# Designing a minibinder for a DUF2442 domain-containing protein

The target is a DUF2442 domain-containing protein from the FCB group.

Target sequence: MDNGEIREALLRGYDKVRWLDEAKRLECHRPSILDIRFDESHMHVYLDDDRGISVPLRWYPRLYFGSPEDRADWELWCHESEDVYDVIAWETLDEHIRLESLLAGRASRESVTSIRRWLKGERLYEVYDE

Starting binder: GISLEEAKKKVNKFEKKILKKAKEEFKKASEDIYDDIVDESFKIVMSYMNYKMKDLKKDPEYKEYKEKLKKETMASLKELRDEAR

Predicted structure:
């Protein structure tokens, strides 16, 4: 794509964006999570509004102490509405993280005691089991 | 193992227990931790379902029940949260 084609593509994108505020006034739109990737130290979350959020894995001990295979085994859920994927869930790790928490910069609030129990093989529900 | 219907019954009973505990926690908590109560309660219910239904995941009704539980538990937690405000 040459420079003239790149400029026209950017102008088309800008034209759509400059009208977006009016569309928001007529209906609510919240971003969906599209994809998640990991490196050694961070989780990178990509949104359908072209934003990316990177958070340290150490903020989420279940991810940090989990295996790379368990971290990669995520699925996306809809929480607030049927078409907005705003929750990441790890069934094997008994963890979920809401997009709202990532946007707010909130780390896990799980206690050290709870994490130690999990590392010993105890399951989250066992505190409340019948 | 247990049947899918037995597992559903146990999971629904456990959900009711957790919702009752969440209601009590909302009454005692400041509003700034309400969403943490929702998130933790939801996570506990889903962890129990995963345990009770670990051998039932290939049943065609499993996916339907899982989606129903996710939606209904979260809706119930939000309702309890809103009643506490």
């Amino acid at each position: 794509m040459d420079n003239g084609e790149i400029r026209e593509a950017l102008l088309r994108g800008y034209d759509k964006v400059r009208w977006l505020d009016e569309a928001k006034r007529l209906e609510c739109h919240r971003p969906s999570i599209l994809d998640i990737r990991f490196d050694e130290s961070h989780m990178h979350v990509y949104l359908d509004d072209d934003r990316g959020i990177s958070v340290p894995l150490r903020w989420y001990p279940r991810l940090y102490f989990g295996s790379p295979e368990d971290r990669a085994d995520w699925e996306l859920w809809c929480h607030e509405s049927e078409d907005v994927y705003d929750v990441i869930a790890w069934e094997t790790l008994d963890e979920h993280i809401r997009l709202e928490s990532l946007l707010a910069g909130r780390a896990s609030r799980e206690s050290v005691t709870s994490i130690r129990r999990w590392l010993k093989g105890e399951r989250l529900y066992e505190v409340y089991d019948e | 193992g247990i049947s899918l219907e037995e597992a559903k019954k146990k999971v629904n009973k456990f959900e009711k227990k957790i919702l009752k505990k969440a209601k009590e926690e909302f009454k005692k908590a400041s509003e700034d931790i309400y969403d943490d109560i929702v998130d933790e309660s939801f996570k506990i219910v889903m962890s129990y379902m995963n345990y009770k239904m670990k051998d039932l995941k290939k049943d065609p009704e499993y996916k339907e029940y899982k989606e129903k539980l996710k939606k209904e538990t979260m809706a119930s937690l939000k309702e309890l949260r809103d009643e506490a405000r």

All structures and binding effects here are computed estimates that only experiments could confirm.

## Variant 1

Q: What does D39G/N50G do to the starting binder?

A: Predicted binding is much weaker, with no reliable placement on the target. In binder helix 2, Asp39 had formed a salt bridge with target Arg98, and Asn50 had rested against target Glu91. Glycine removes both side chains and may also loosen the helix.

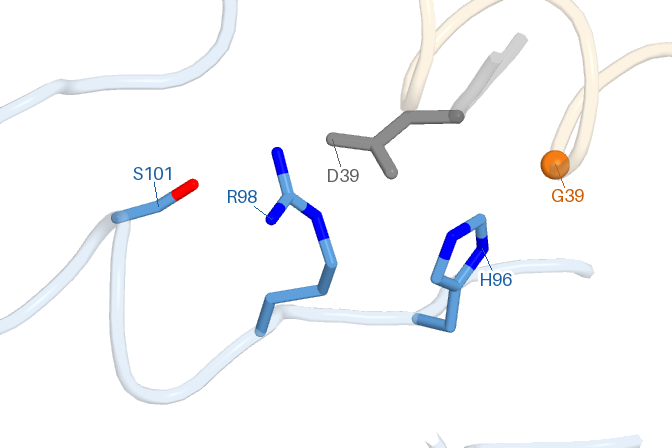
D39G, overlaid on the earlier pose, is shown near target His96, Arg98 and Ser101, with old side chains gray, new ones orange and target residues blue. The close-ups each come from a single predicted structure, whose polar contacts are dashed; the description keeps to bonds found in a majority of the models.

## Variant 2

Q: How does F42I/I44G/K78T compare with the starting binder?

A: It is predicted to impair binding, and its position is uncertain. In binder helix 2, Phe42 had lain against target Trp77 and His96, and Ile44 against target Leu124 and Tyr128. Binder Lys78, in helix 3, had paired with target Glu80. Lost nonpolar surface and lost charge could both contribute.

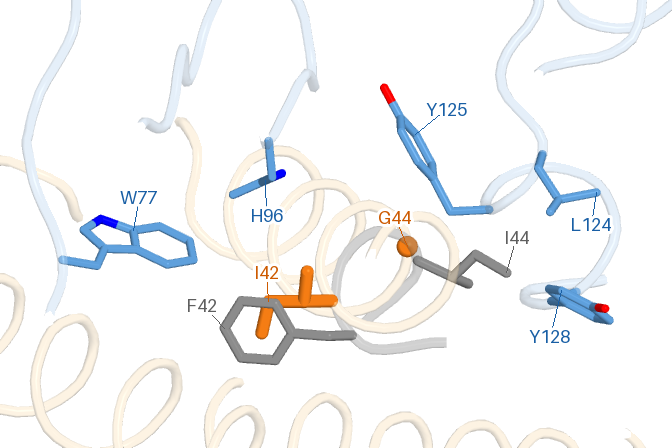
I44G and F42I are shown with target Trp77, His96, Leu124 and Tyr128.

## Variant 3

Q: What follows from K17W/Y51F?

A: Predicted binding falls sharply, and no dependable pose emerges. Binder Lys17, in helix 1, had hydrogen-bonded to the backbone of target Tyr128, which a rigid tryptophan may be unable to do. Binder Tyr51, in helix 2, had touched target Tyr125; phenylalanine keeps the ring but lacks the hydroxyl.

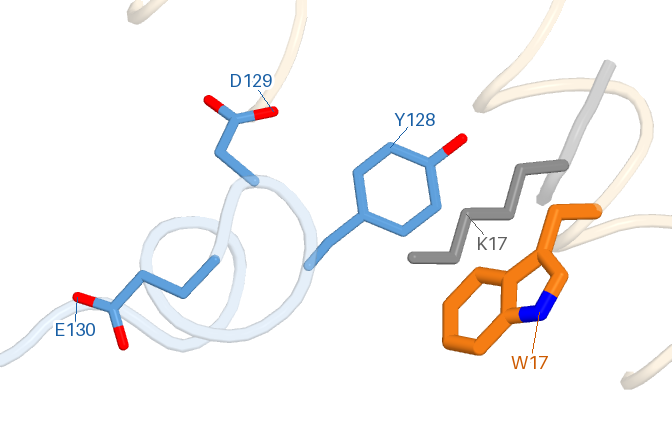
K17W is shown with target Tyr128, Asp129 and Glu130.

## Variant 4

Q: How does Y51I/K78L fare?

A: The pair is predicted to impair binding severely, leaving the complex ill defined. The binder gives up the ring that met target Tyr125 and the charge that met target Glu80. Aliphatic side chains probably substitute poorly in these roles.

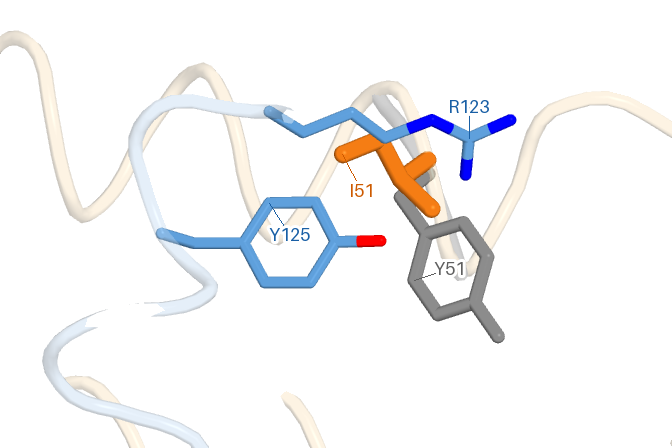
Y51I, overlaid on the earlier pose, is shown near target Arg123 and Tyr125.

## Variant 5

Q: What is the effect of D35E/D36L/M46S, all in binder helix 2?

A: Predicted binding is far weaker, without a trustworthy pose. Binder Asp36 had a salt bridge to target Arg109, which leucine cannot form, and serine offers less surface than binder Met46 did to target Trp77. Binder Asp35 sat near the similarly charged target Glu100, and glutamate retains that charge.

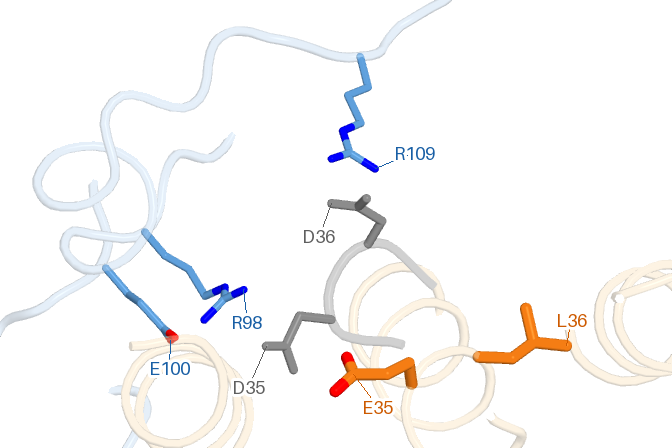
D36L and D35E, overlaid on the earlier pose, are shown near target Arg98, Glu100 and Arg109.

## Variant 6

Q: What happens with K17E/D39E/I44E?

A: These substitutions are predicted to impair binding greatly, and docking is unreliable. Binder Glu44 puts a charge where isoleucine met target Leu124 and Tyr128, a plausible cost. Binder Glu17 cannot donate lysine's hydrogen bond, while Glu39 lengthens the acid that paired with target Arg98.

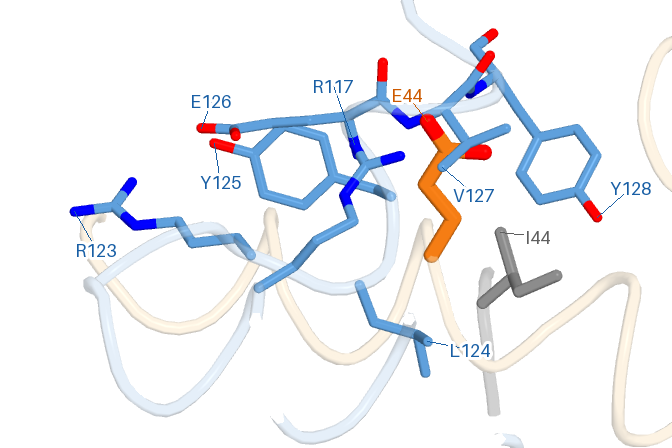
I44E, overlaid on the earlier pose, is shown near target residues including Leu124, Tyr125 and Tyr128.

## Variant 7

Q: How does N50Y/M74G/K78T perform?

A: Predicted binding drops steeply, with no convincing pose. A bulky ring replaces binder Asn50 beside target Glu91. Binder helix 3 loses both Met74, which touched target His79, and the charge of Lys78. The individual costs cannot be separated.

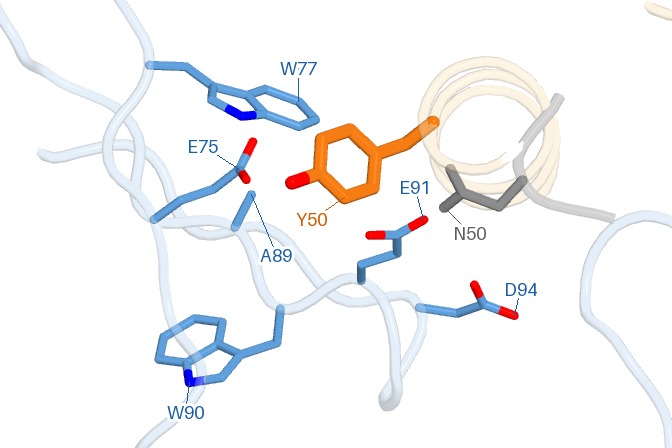
N50Y, overlaid on the earlier pose, is shown near target residues including Trp77, Glu91 and Asp94.

## Variant 8

Q: What does D35E/K43R/M74Y do?

A: It is predicted to improve binding and becomes the running best, with the binder somewhat repositioned.

In binder helix 2, Lys43 had paired with target Glu95 and touched His96. Arg43 keeps that salt bridge, adds one to target Glu110, hydrogen-bonds to the Asp94 backbone and touches Leu124. Its broad guanidinium group seems to suit these acidic partners, despite target Arg62 nearby.

Binder Glu35 reaches target Arg98 and Arg106 but remains near Glu100. Binder Tyr74 keeps the contact with target His79, adds Arg98 and hydrogen-bonds to His96. No single substitution can be credited, and D35E also appeared in the weaker variant 5.

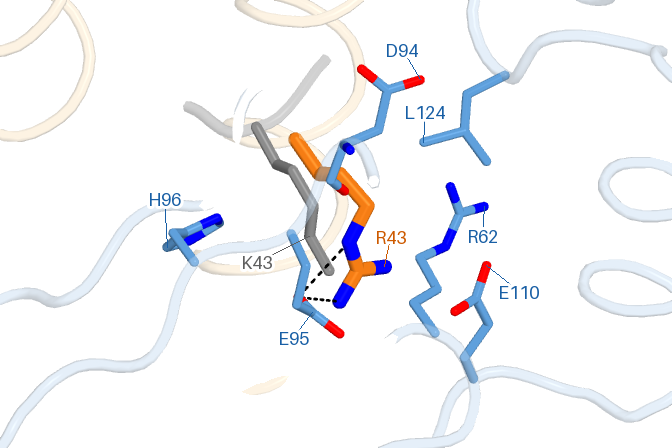
K43R is shown with target Arg62, Asp94, Glu95, His96, Glu110 and Leu124.

## Variant 9

Q: How does M46D/Y51M compare with the running best?

A: Predicted binding is much weaker, and the placement is doubtful. Binder Met46 only grazed target Trp77, but a short acid may sit badly beside that ring. Methionine at binder position 51 removes the aromatic partner of target Tyr125.

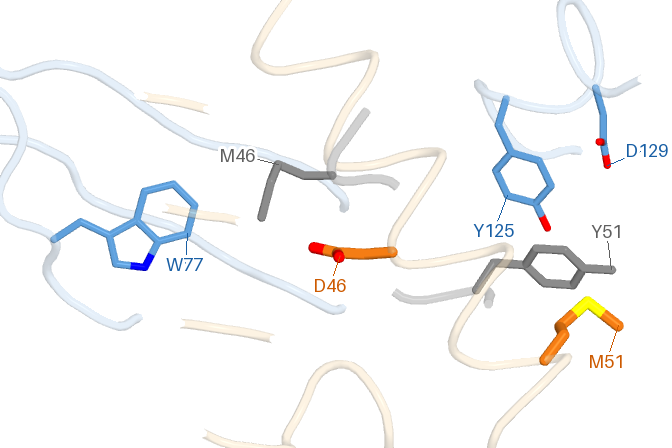
Y51M and M46D, overlaid on the earlier pose, are shown near target Trp77, Tyr125 and Asp129.

## Variant 10

Q: What comes of E35D/F42W/S47K?

A: A large loss in binding is predicted, with no settled pose. In binder helix 2, Ser47 had hydrogen-bonded to target Asp94 and touched Leu124, and Phe42 had met target Trp77 and His96. Larger replacements may crowd these sites, while the shorter binder Asp35 may no longer reach target Arg98.

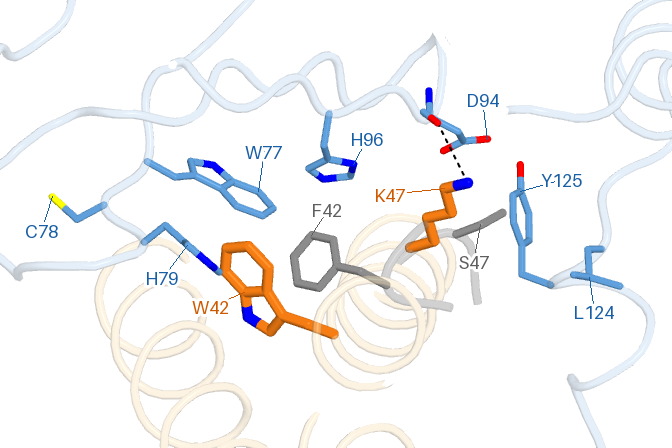
S47K and F42W are shown with target residues including Trp77, Asp94, His96 and Leu124.

## Variant 11

Q: What does K17F/R43H change?

A: It is predicted to impair binding heavily, and the binder cannot be placed reliably. Histidine is shorter than binder Arg43 and mostly neutral, so it probably cannot bridge target Glu95 and Glu110. The side chain of binder Phe17 offers no hydrogen bond to target Tyr128.

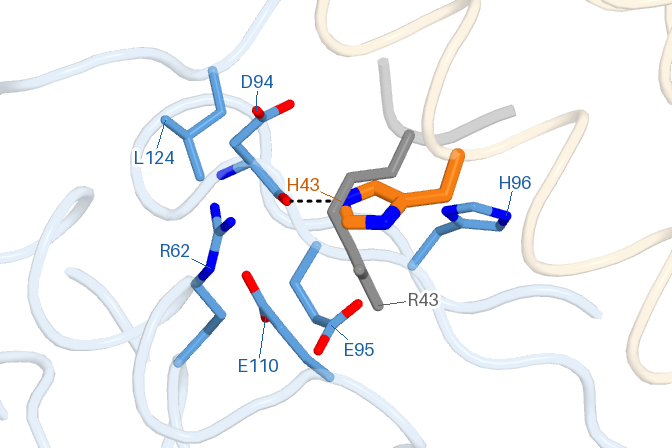
R43H is shown with target residues including Asp94, Glu95 and Glu110.

## Variant 12

Q: How does N50K/K70V fare?

A: Predicted binding is much stronger, making this the running best. Where binder Asn50 simply touched target Glu91, Lys50 also hydrogen-bonds to its backbone and forms a salt bridge with target Asp94. A long cation plausibly suits this acidic patch in a way the earlier glycine and tyrosine could not.

In binder helix 3, Val70 gives up lysine's salt bridge to target Glu75 but stays against Trp77. Binder Met46 and Lys66 gain contact with that ring, while Tyr74 loses its hydrogen bond to target His96. Either substitution, or both, could drive the gain.

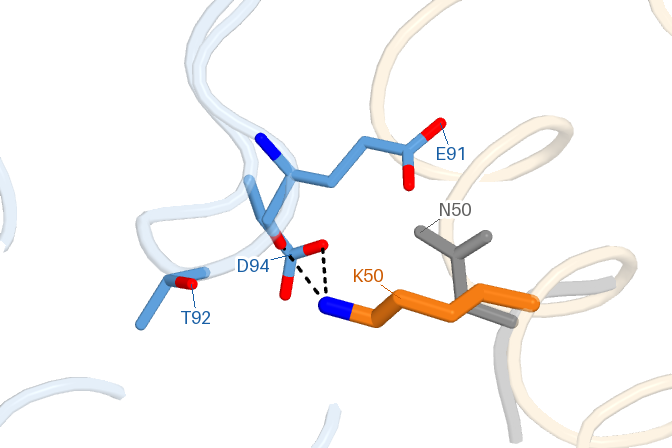
N50K is shown with target Glu91, Thr92 and Asp94.

## Variant 13

Q: What is the result of F42Y/K78R?

A: Predicted binding is far weaker. Binder Tyr42 keeps phenylalanine's contact with target His96 but loses Trp77. Binder Arg78 still hydrogen-bonds to target His79 but lacks lysine's salt bridges to Glu80 and Glu100. Binder Arg43 also parts from target Glu110. Similar chemistry apparently does not ensure a similar fit.

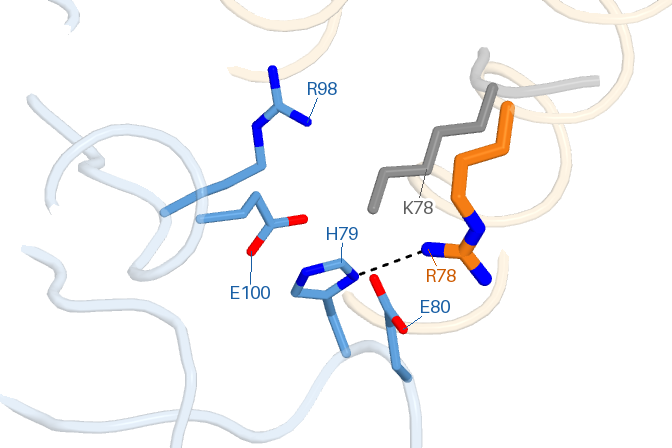
K78R is shown with target His79, Glu80, Arg98 and Glu100.

## Variant 14

Q: How does D36L/Y51F/K71R perform?

A: It is predicted to impair binding substantially, and the binder moves. Binder Asp36 had engaged target Arg109, and Tyr51 target Tyr125. Binder Lys71, in helix 3, had met target His79 and Glu82. None of the replacements holds a lasting contact, and binder helix 1 loses contacts with target Tyr125 and Tyr128. Removing the acid at position 36 may contribute, as in variant 5.

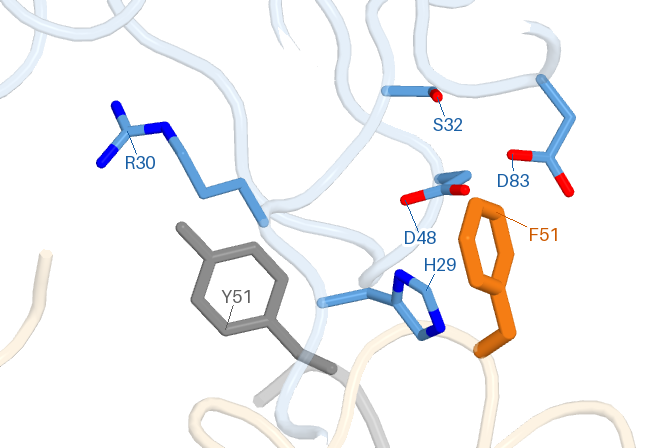
Y51F is shown with the old binder overlaid on the new pose, near target His29, Arg30, Ser32, Asp48 and Asp83.

## Variant 15

Q: What happens with R43N/M46L?

A: Predicted binding weakens greatly as the binder changes position. Binder Arg43 had engaged target Asp94, Glu95 and Glu110, and Met46 had lain against target Trp77 and His96. Neither replacement stays in contact. Asparagine probably lacks the necessary reach and charge, though the branched leucine may also matter.

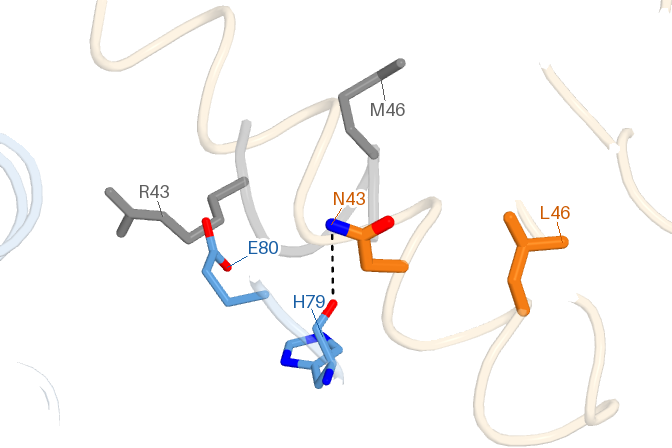
R43N and M46L are shown with the old binder overlaid on the new pose, near target His79 and Glu80.

## Variant 16

Q: What does M49R/K52L do?

A: The pair is predicted to improve binding and becomes the running best. Neither original residue, both in binder helix 2, made a persistent target contact. Binder Arg49 now forms a salt bridge with target Glu91, a plausible source of the gain. Binder Leu52 still has no consistent partner, so contacts do not explain any part it plays.

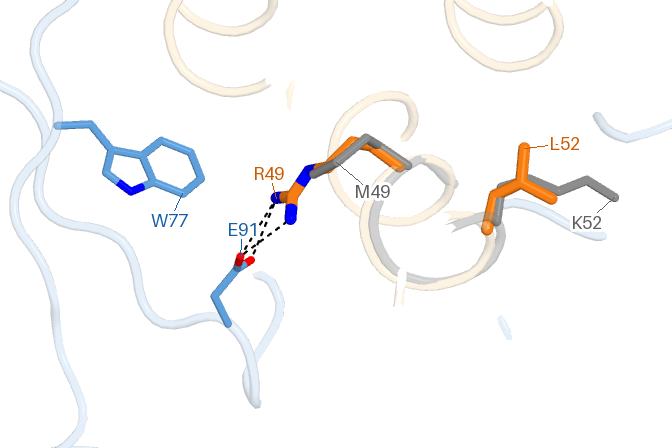
M49R and K52L are shown with target Trp77 and Glu91.

## What the target wants

The best design overall is variant 16, which carries D35E/K43R/M49R/N50K/K52L/K70V/M74Y. Its modelled interface is confident, and its predicted binding is much stronger than that of the starting binder.

Final binder: GISLEEAKKKVNKFEKKILKKAKEEFKKASEDIYEDIVDESFRIVMSYRKYLMKDLKKDPEYKEYKEKLVKETYASLKELRDEAR

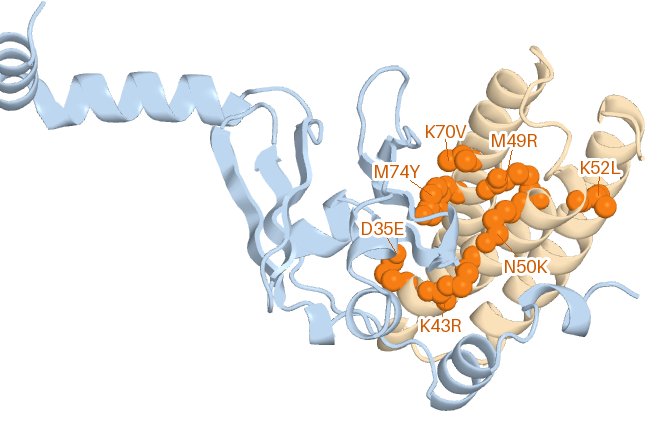
The final complex is shown with the target pale blue, the binder pale orange and side chains that differ from the start as orange spheres.

Every variant combines substitutions, so preferences at single positions are inferences.

The predictions favor matching charges along binder helix 2. Acids at positions 32, 35, 36 and 39 face target Arg98, Arg106 and Arg109. Farther along, the binder presents long cations: Arg43 for target Glu95 and Glu110, Arg49 for target Glu91, and Lys50 for target Asp94.

They also favor close nonpolar and aromatic contact at two patches. Binder Phe42, Met46 and Val70 cover target Trp77, with Tyr74 against nearby target His79. Binder Phe14, Ile18, Ile44, Tyr48 and Tyr51 meet the target helix bearing Leu124, Tyr125 and Tyr128. Alongside these, binder Lys17 bonds to the target Tyr128 backbone, Lys78 pairs with target Glu80 and Glu100, and a small Ser47 fits beside target Leu124.

The predictions argue against glycine in the interface helices, acids at binder positions 44 and 46, leucine at 36 and shorter neutral residues at 43. Even conservative swaps call for caution, since every variant that replaces binder Lys17, Phe42, Met46, Tyr51 or Lys78 is predicted to bind more weakly.